Mutating a minibinder against methylated-DNA--protein-cysteine methyltransferase

Target sequence: MPARELLLERIVLPAPIGQVLIVSDGCHLIGVEFDEPEKRLLRLLHGRFGAALTLRETEHPTPLNAPIRAYFAGELHALDEVPVDAGGTAFQQRVWAALRQIPLGTTRTYGQIAAMLGNPNCARAVGLANALNPVSLAIPCHRVIGSAGALTGYGGGIERKRWLLDHERQVGA

Starting binder: SSAFDEALVNSPAFQQMLTQRAELIIDKVEDAGETEVTDENFAEAFYELMPVSPDPAEQTEQEKEDVAFTIERTKEALAALQ

This is the structural model for those sequences.
């Protein structure tokens, strides 16, 4: 694998969100994660790019910083068009693309995602791919929940998942 | 219906996802200060990485089958990493 350098940014937000890590090539989101599971992001990135991957903290925000800040500020559609380069297998990319199609303020089960892909028999593989999403928020795996609306686990923690879902369900009167 | 296509769940790509999941479980157990994976800390880490409620009363029968399958395959992947 050739050596690769990616850009690292951090956004500090109030609890329960805390710190958000942004990894990019300056044009596409490559990783988004929260502080406590930082090791998860690093494992996924090293798996994709190899041991020669380095992360350089930027002195100035990339264009990827502002859409994430805007999302947390209440511009809920700010992440819809942000370019993403998540890598992964062809199957994983299909799952993650389907996740991006889950409308804001709604949720899906992993079985519903499998049906969206035209193959309800791949539901278990969809569940695995959902958990391996390297680009939190912009690939909205937090919108995948259990049957009957049951809140399920999340790599960033269930408190963050609950907050994100509540944030996205801002009640418009 | 068959929740799994046997070709899919035996594919190298599926096995790779199980291995990545097992590695993430080890990381979560280590981050909690534990030195080995036990049934108790496995379950906690497992459900943080599963889009199914950890409460069996909130699981459908299909979800229960999917959880049981994924637990077994994840434990096999953990053993292979040892």
């Amino acid at each position: 694998m050739p050596a690769r350098e990616l850009l690292l940014e951090r956004i500090v937000l109030p609890a329960p969100i805390g710190q958000v890590l942004i990894v990019s090539d300056g044009c596409h989101l490559i990783g988004v994660e929260f502080d406590e599971p930082e090791k998860r992001l690093l494992r996924l990135l090293h798996g994709r790019f190899g041991a020669a991957l380095t992360l350089r903290e930027t002195e100035h925000p990339t264009p990827l910083n502002a859409p994430i800040r805007a999302y947390f500020a209440g511009e809920l559609h700010a992440l819809d068009e942000v370019p993403v380069d998540a890598g992964g297998t062809a199957f994983q990319q299909r799952v993650w693309a389907a996740l991006r199609q889950i409308p804001l303020g709604t949720t899906r089960t992993y079985g519903q995602i499998a049906a969206m892909l035209g193959n309800p028999n791949c539901a278990r593989a969809v569940g695995l791919a959902n958990a391996l999403n390297p680009v939190s928020l912009a690939i909205p795996c937090h919108r995948v929940i259990g049957s009957a609306g049951a809140l399920t686990g999340y790599g960033g923690g269930i408190e963050r998942k609950r907050w994100l879902l509540d944030h996205e369900r801002q009640v418009g009167a | 219906s068959s929740a799994f296509d046997e070709a899919l769940v035996n594919s190298p790509a599926f096995q790779q996802m199980l291995t990545q999941r097992a590695e993430l479980i080890i990381d979560k157990v280590e981050d909690a200060g534990e030195t080995e994976v036990t049934d108790e800390n496995f379950a906690e880490a497992f459900y943080e990485l599963m889009p199914v409620s950890p409460d069996p009363a909130e699981q459908t029968e299909q979800e229960k089958e999917d959880v049981a399958f994924t637990i077994e395959r994840t434990k096999e992947a953990l053993a292979a990493l040892q």

All structures here were computed, and every verdict on binding is a prediction from a modeled interface, not a measurement.

1. A3R/F69M ranked far worse than the starting binder, the first parent. The mutant could not be placed reliably on the target. In the parent, binder A3 had grazed target N121 and A123, while F69 in helix 4 lay against target R124. Methionine lacks a flat ring to set against arginine, and R3 added positive charge near the same region, so either could have been responsible.

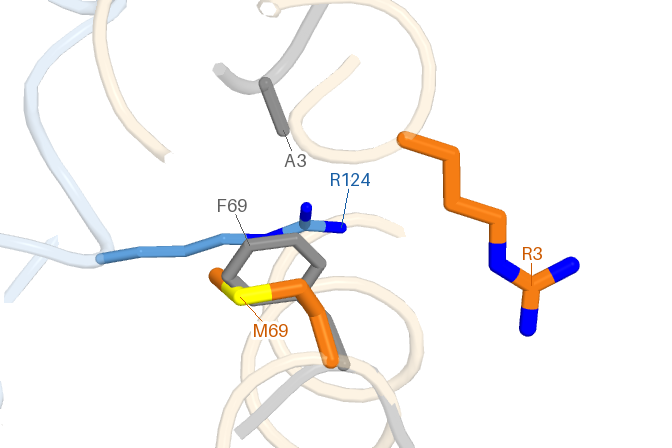
A3R/F69M laid onto the parent's pose near target R124, with old side chains gray, new ones orange and target residues blue. The close-ups each come from a single predicted structure, whose polar contacts are dashed; the description keeps to bonds found in a majority of the models.

2. A3E/F14M/E65Y also ranked far worse, with no trustworthy binding mode. Binder F14 in helix 2 had rested on target A125 and L128, whereas A3 and E65 made only glancing contacts, the latter with target R124. Replacing a rigid ring with flexible methionine on that hydrophobic patch was a plausible cause, though not an isolated one.

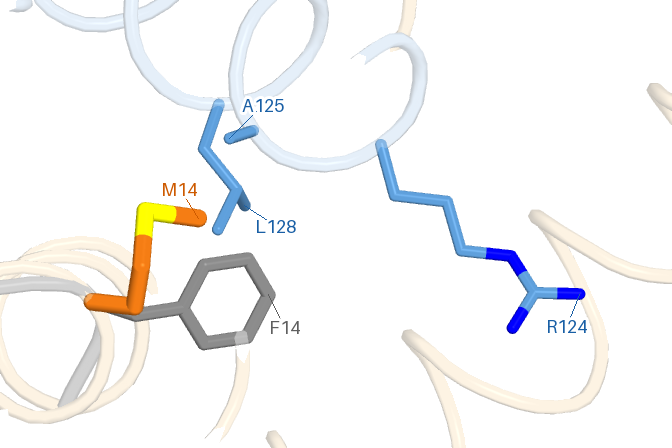
F14M laid onto the parent's pose, beside target R124, A125 and L128.

3. S2H/A3D ranked better and became the parent. Both binder positions brushed target N121 before and after, and position 3 lost its faint contact with target A123. Farther along helix 1, binder L8 gained packing against target F91. Aspartate often stabilizes the start of a helix, which may have helped seat this one, but the mutated residues' own contacts explained little.

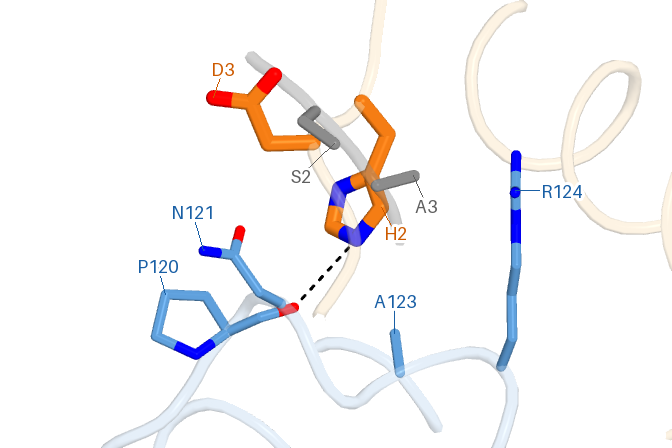
S2H/A3D with target P120, N121, A123 and R124.

4. H2S/V9D came out far worse. Restoring serine removed the light touch on target N121, and binder position 9 had no lasting target contact as either valine or aspartate. The pose moved, separating binder F4 from target R124 and binder L8 from target F91 and C122. The damage therefore seemed indirect, through the placement of helix 1.

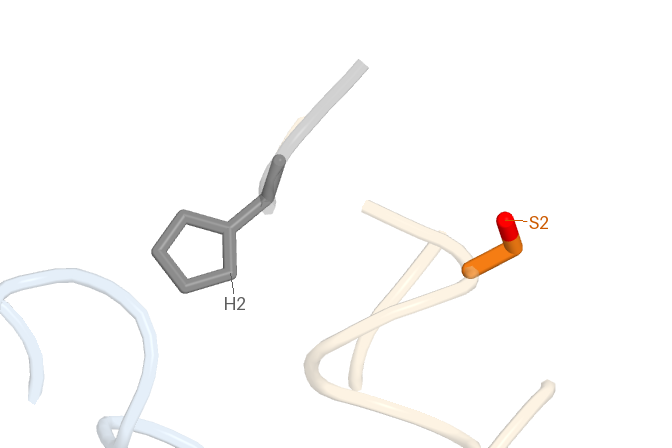
H2S with the old binder laid onto the new pose, where no target residue is near enough to draw.

5. F4N/V52A/S53T ranked worse. Binder position 4 moved from target R124 to N121. In the binder's loop, the smaller A52 met target I145 where valine had met Y110, and position 53 traded slight contacts with target A150 and T152 for one with I158. The shifted pose gained some packing but lost the binder E48 backbone hydrogen bond to target Y154, the binder E30 salt bridge to target K39 and the binder L8 contact with target F91. Those losses apparently outweighed the gains.

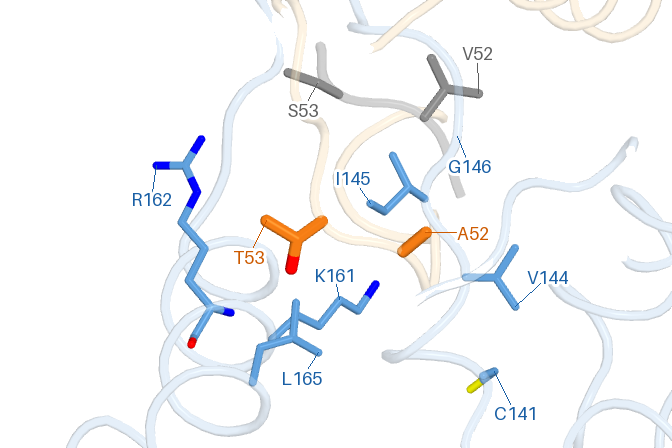
V52A/S53T with the old binder laid onto the new pose, among target residues including V144, I145 and G146.

6. A13S/E48Q ranked far below the parent and gave no dependable complex. Binder A13 had only skimmed target T89, and E48 in helix 3 bonded to target Y154 backbone to backbone, which glutamine could also do. The contacts did not explain the result, although serine's weaker helix preference or the lost charge might have mattered.

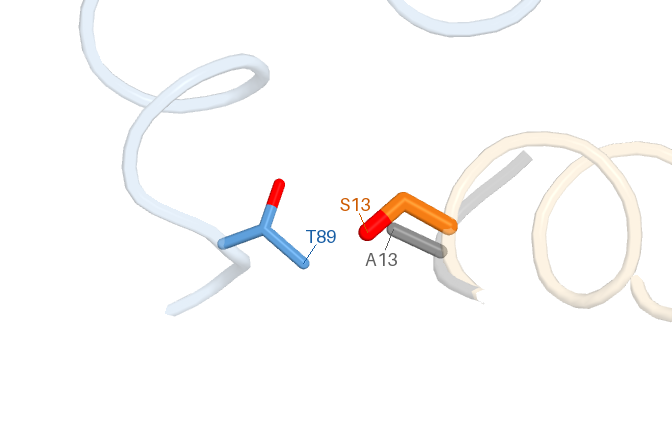
A13S laid onto the parent's pose, next to target T89.

7. D3Q/L18I/E63D was far worse in the ranking. Binder Q3 lost touch with target N121, while I18 kept leucine's contact with target L128. In helix 4, binder E63 had leaned on target Y110 and hydrogen-bonded to S147, including its backbone. The shorter D63 hydrogen-bonded to both residues but gave up the packing and the backbone bond, suggesting that reach mattered as well as charge. Binder F4 also left target R124, so the cause remained uncertain.

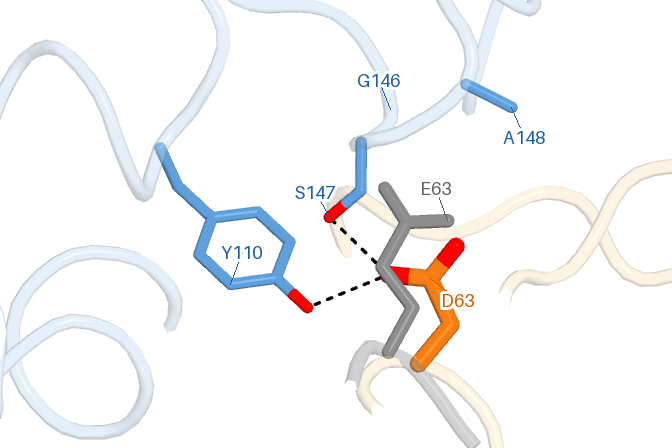
E63D with target Y110, G146, S147 and A148.

8. F4Y/F69L ranked far worse, and the modeling settled on no credible pose. Both binder phenylalanines had lain against target R124. Tyrosine added a polar hydroxyl to one ring and leucine removed the other, so the packing around that arginine may have been disturbed from either side.

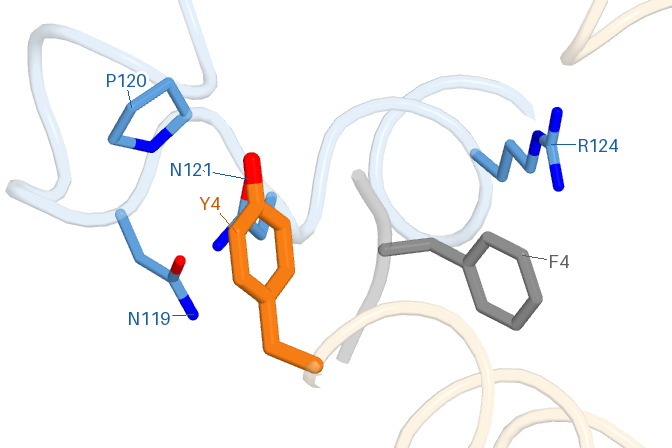
F4Y laid onto the parent's pose, near target N119, P120, N121 and R124.

9. D3S/D31Q fell to a far worse rank, again without a reliable placement. Binder D3 had only brushed target N121, but D31 in helix 2 had formed a salt bridge with target K39. Neutral glutamine cannot supply that charge pairing, a reasonable explanation, though the acid at position 3 disappeared too.

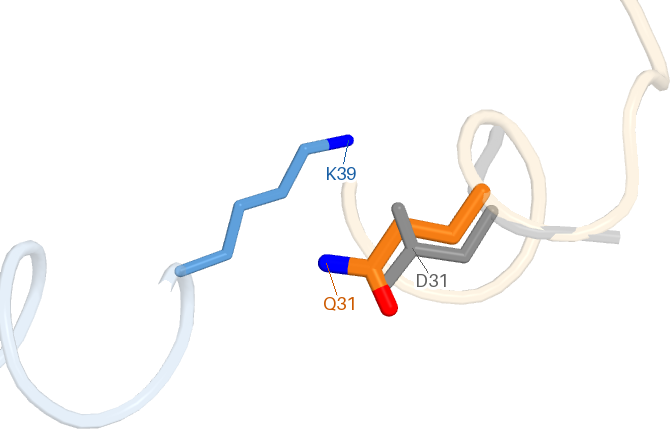
D31Q laid onto the parent's pose, beside target K39.

10. D5L/P51N ranked far worse and left the binding mode unresolved. Binder D5 had shared a backbone hydrogen bond with target N121, and loop residue P51 had nestled against target Y110, G127 and V144. Asparagine is more polar and flexible than proline and may have suited that largely nonpolar site poorly. Leucine at position 5 also removed an acid near the target's R124 region.

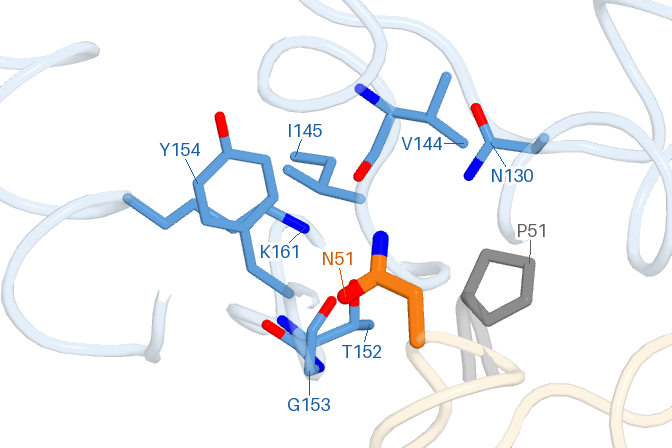
P51N laid onto the parent's pose, among target residues including N130, V144, G153 and Y154.

11. E58A/E63D/E65R ranked far worse too, yielding no convincing complex. Binder E58 had been in marginal contact with target S147 and A150, and E65 with target R124, which an arginine might repel. E63 had gripped target Y110 and S147. Shortening it had now accompanied a large drop twice, both times alongside other mutations.

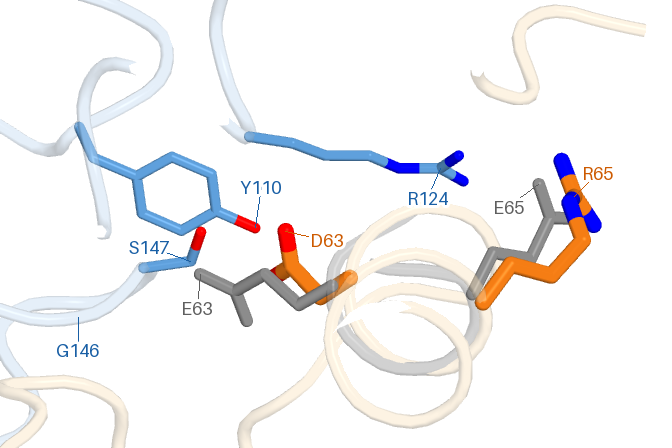
E63D/E65R laid onto the parent's pose, with target Y110, R124, G146 and S147.

12. L24I/E30P ended up far worse, with no pose that could be trusted. Binder L24 had lain along target R40 and R43, and E30 had paired with target K39. Proline removed that charge and probably distorted helix 2, making it the likelier culprit, though isoleucine also fits helices less well than leucine.

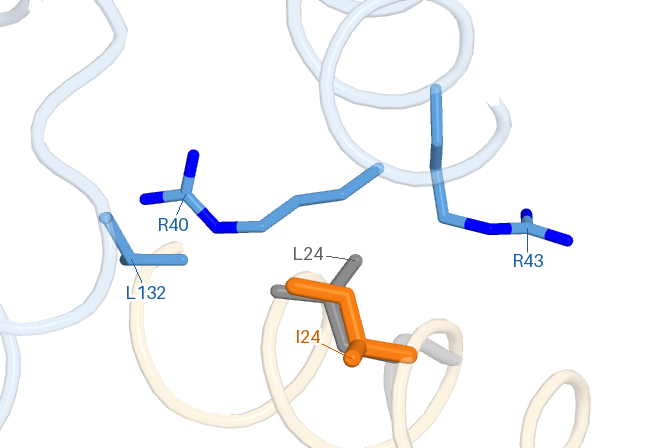
L24I laid onto the parent's pose, near target R40, R43 and L132.

13. L24Q/K28Q likewise ranked far worse and could not be positioned with confidence. Binder K28 had merely grazed target G155, so suspicion fell more on L24. Arginines such as target R40 and R43 have nonpolar stems, which leucine probably covered better than polar glutamine could.

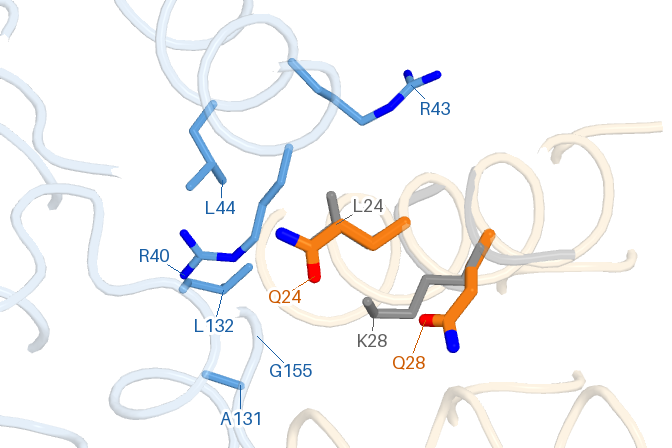
L24Q/K28Q laid onto the parent's pose, with target residues including R40, R43 and G155.

14. V9D/R21L/Q59R ranked better and took over as parent. Binder positions 9 and 59 had no persistent target contacts before or after. L21 met target L128 as arginine had, but a hydrophobic side chain plausibly suited that neighbor better. Binder D5 gained a salt bridge to target R124, and binder M50 gained packing on target G127. Binder L8 left target F91 and C122 for R124, which binder F4 vacated. No mutation could be credited alone, but V9D, also present in mutant 4, was evidently tolerable here.

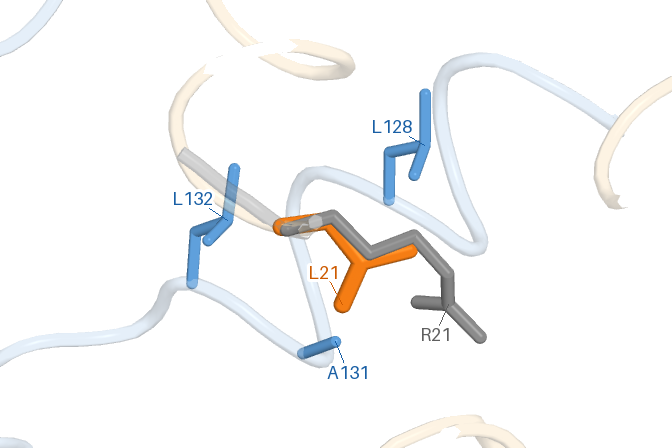
R21L with target L128, A131 and L132.

15. F4L/E58L/F69Y ranked about level with the parent, which was kept. Binder position 4 left target N121 for F91, R94, L117 and N119. L58 pressed on target A150, which glutamate had only brushed, and Y69 preserved the ring contact with target R124. Binder D3 gained a salt bridge to target R94, but binder D5 and L8 lost R124. The gains and losses appeared to cancel.

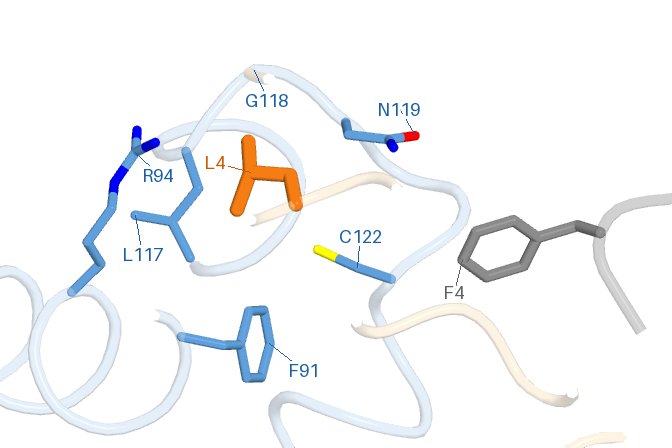
F4L with the old binder laid onto the new pose, near target residues including F91, R94, L117 and N119.

16. M50V/F69L ranked worse, so the parent stood. Binder loop residue M50 had covered target G127 and L128 and made a backbone hydrogen bond with target G153. The shorter, branched valine only skimmed target A131 and G153. Binder L69 still met target R124, while binder D5 and L8 let go of it. Because similar helix 1 changes had accompanied the preceding tie, the weakened loop contact or the missing ring seemed a likelier cause.

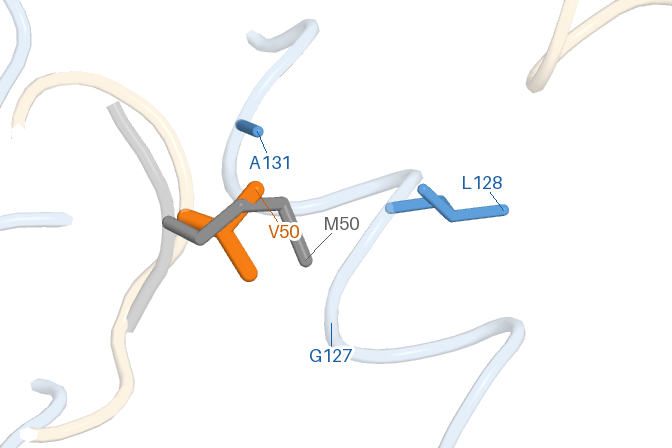
M50V with target G127, L128 and A131.

The best design was mutant 14, carrying S2H/A3D/V9D/R21L/Q59R. It ranked far better than the start, and its interface was predicted with confidence.

Final binder: SHDFDEALDNSPAFQQMLTQLAELIIDKVEDAGETEVTDENFAEAFYELMPVSPDPAERTEQEKEDVAFTIERTKEALAALQ

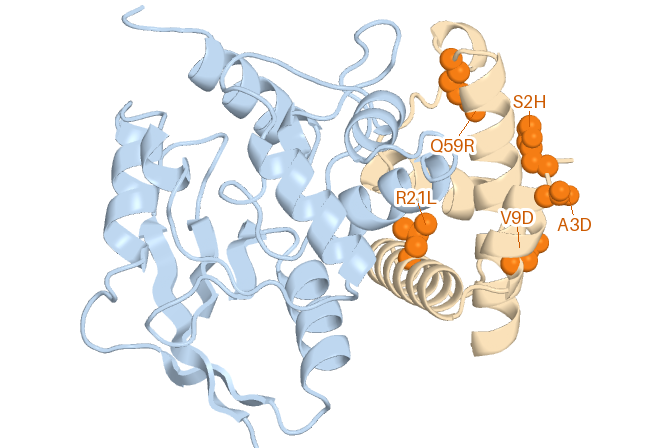
The final complex, with the target pale blue, the binder pale orange and side chains that differ from the start as orange spheres.

The predictions favored a hydrophobic face on binder helix 2, with F14, M17, L18 and L21 around target L128 and M17 also reaching target F91, A125 and L132. Farther along, they favored nonpolar binder L24 against target R40 and R43, and acidic D27 and D31 facing target K39, with D27 also pairing with R43. Target R124 was best served by acids at binder positions 5 and 66, plus packing from L8, F14 and an aromatic ring at 69.

In and beside the binder's loop, the favored arrangement had backbone bonds from E48 and M50 to target Y154 and G153, with nonpolar M50, P51 and V52 covering the target surface around G127 and Y110. Binder position 63 appeared to need glutamate's length to span target Y110 and S147. Since mutations always came in groups, these preferences remained inferences. The predictions argued against neutralizing acids that face target K39, shortening positions 50 or 63, making 24 or 51 polar, and putting proline into helix 2.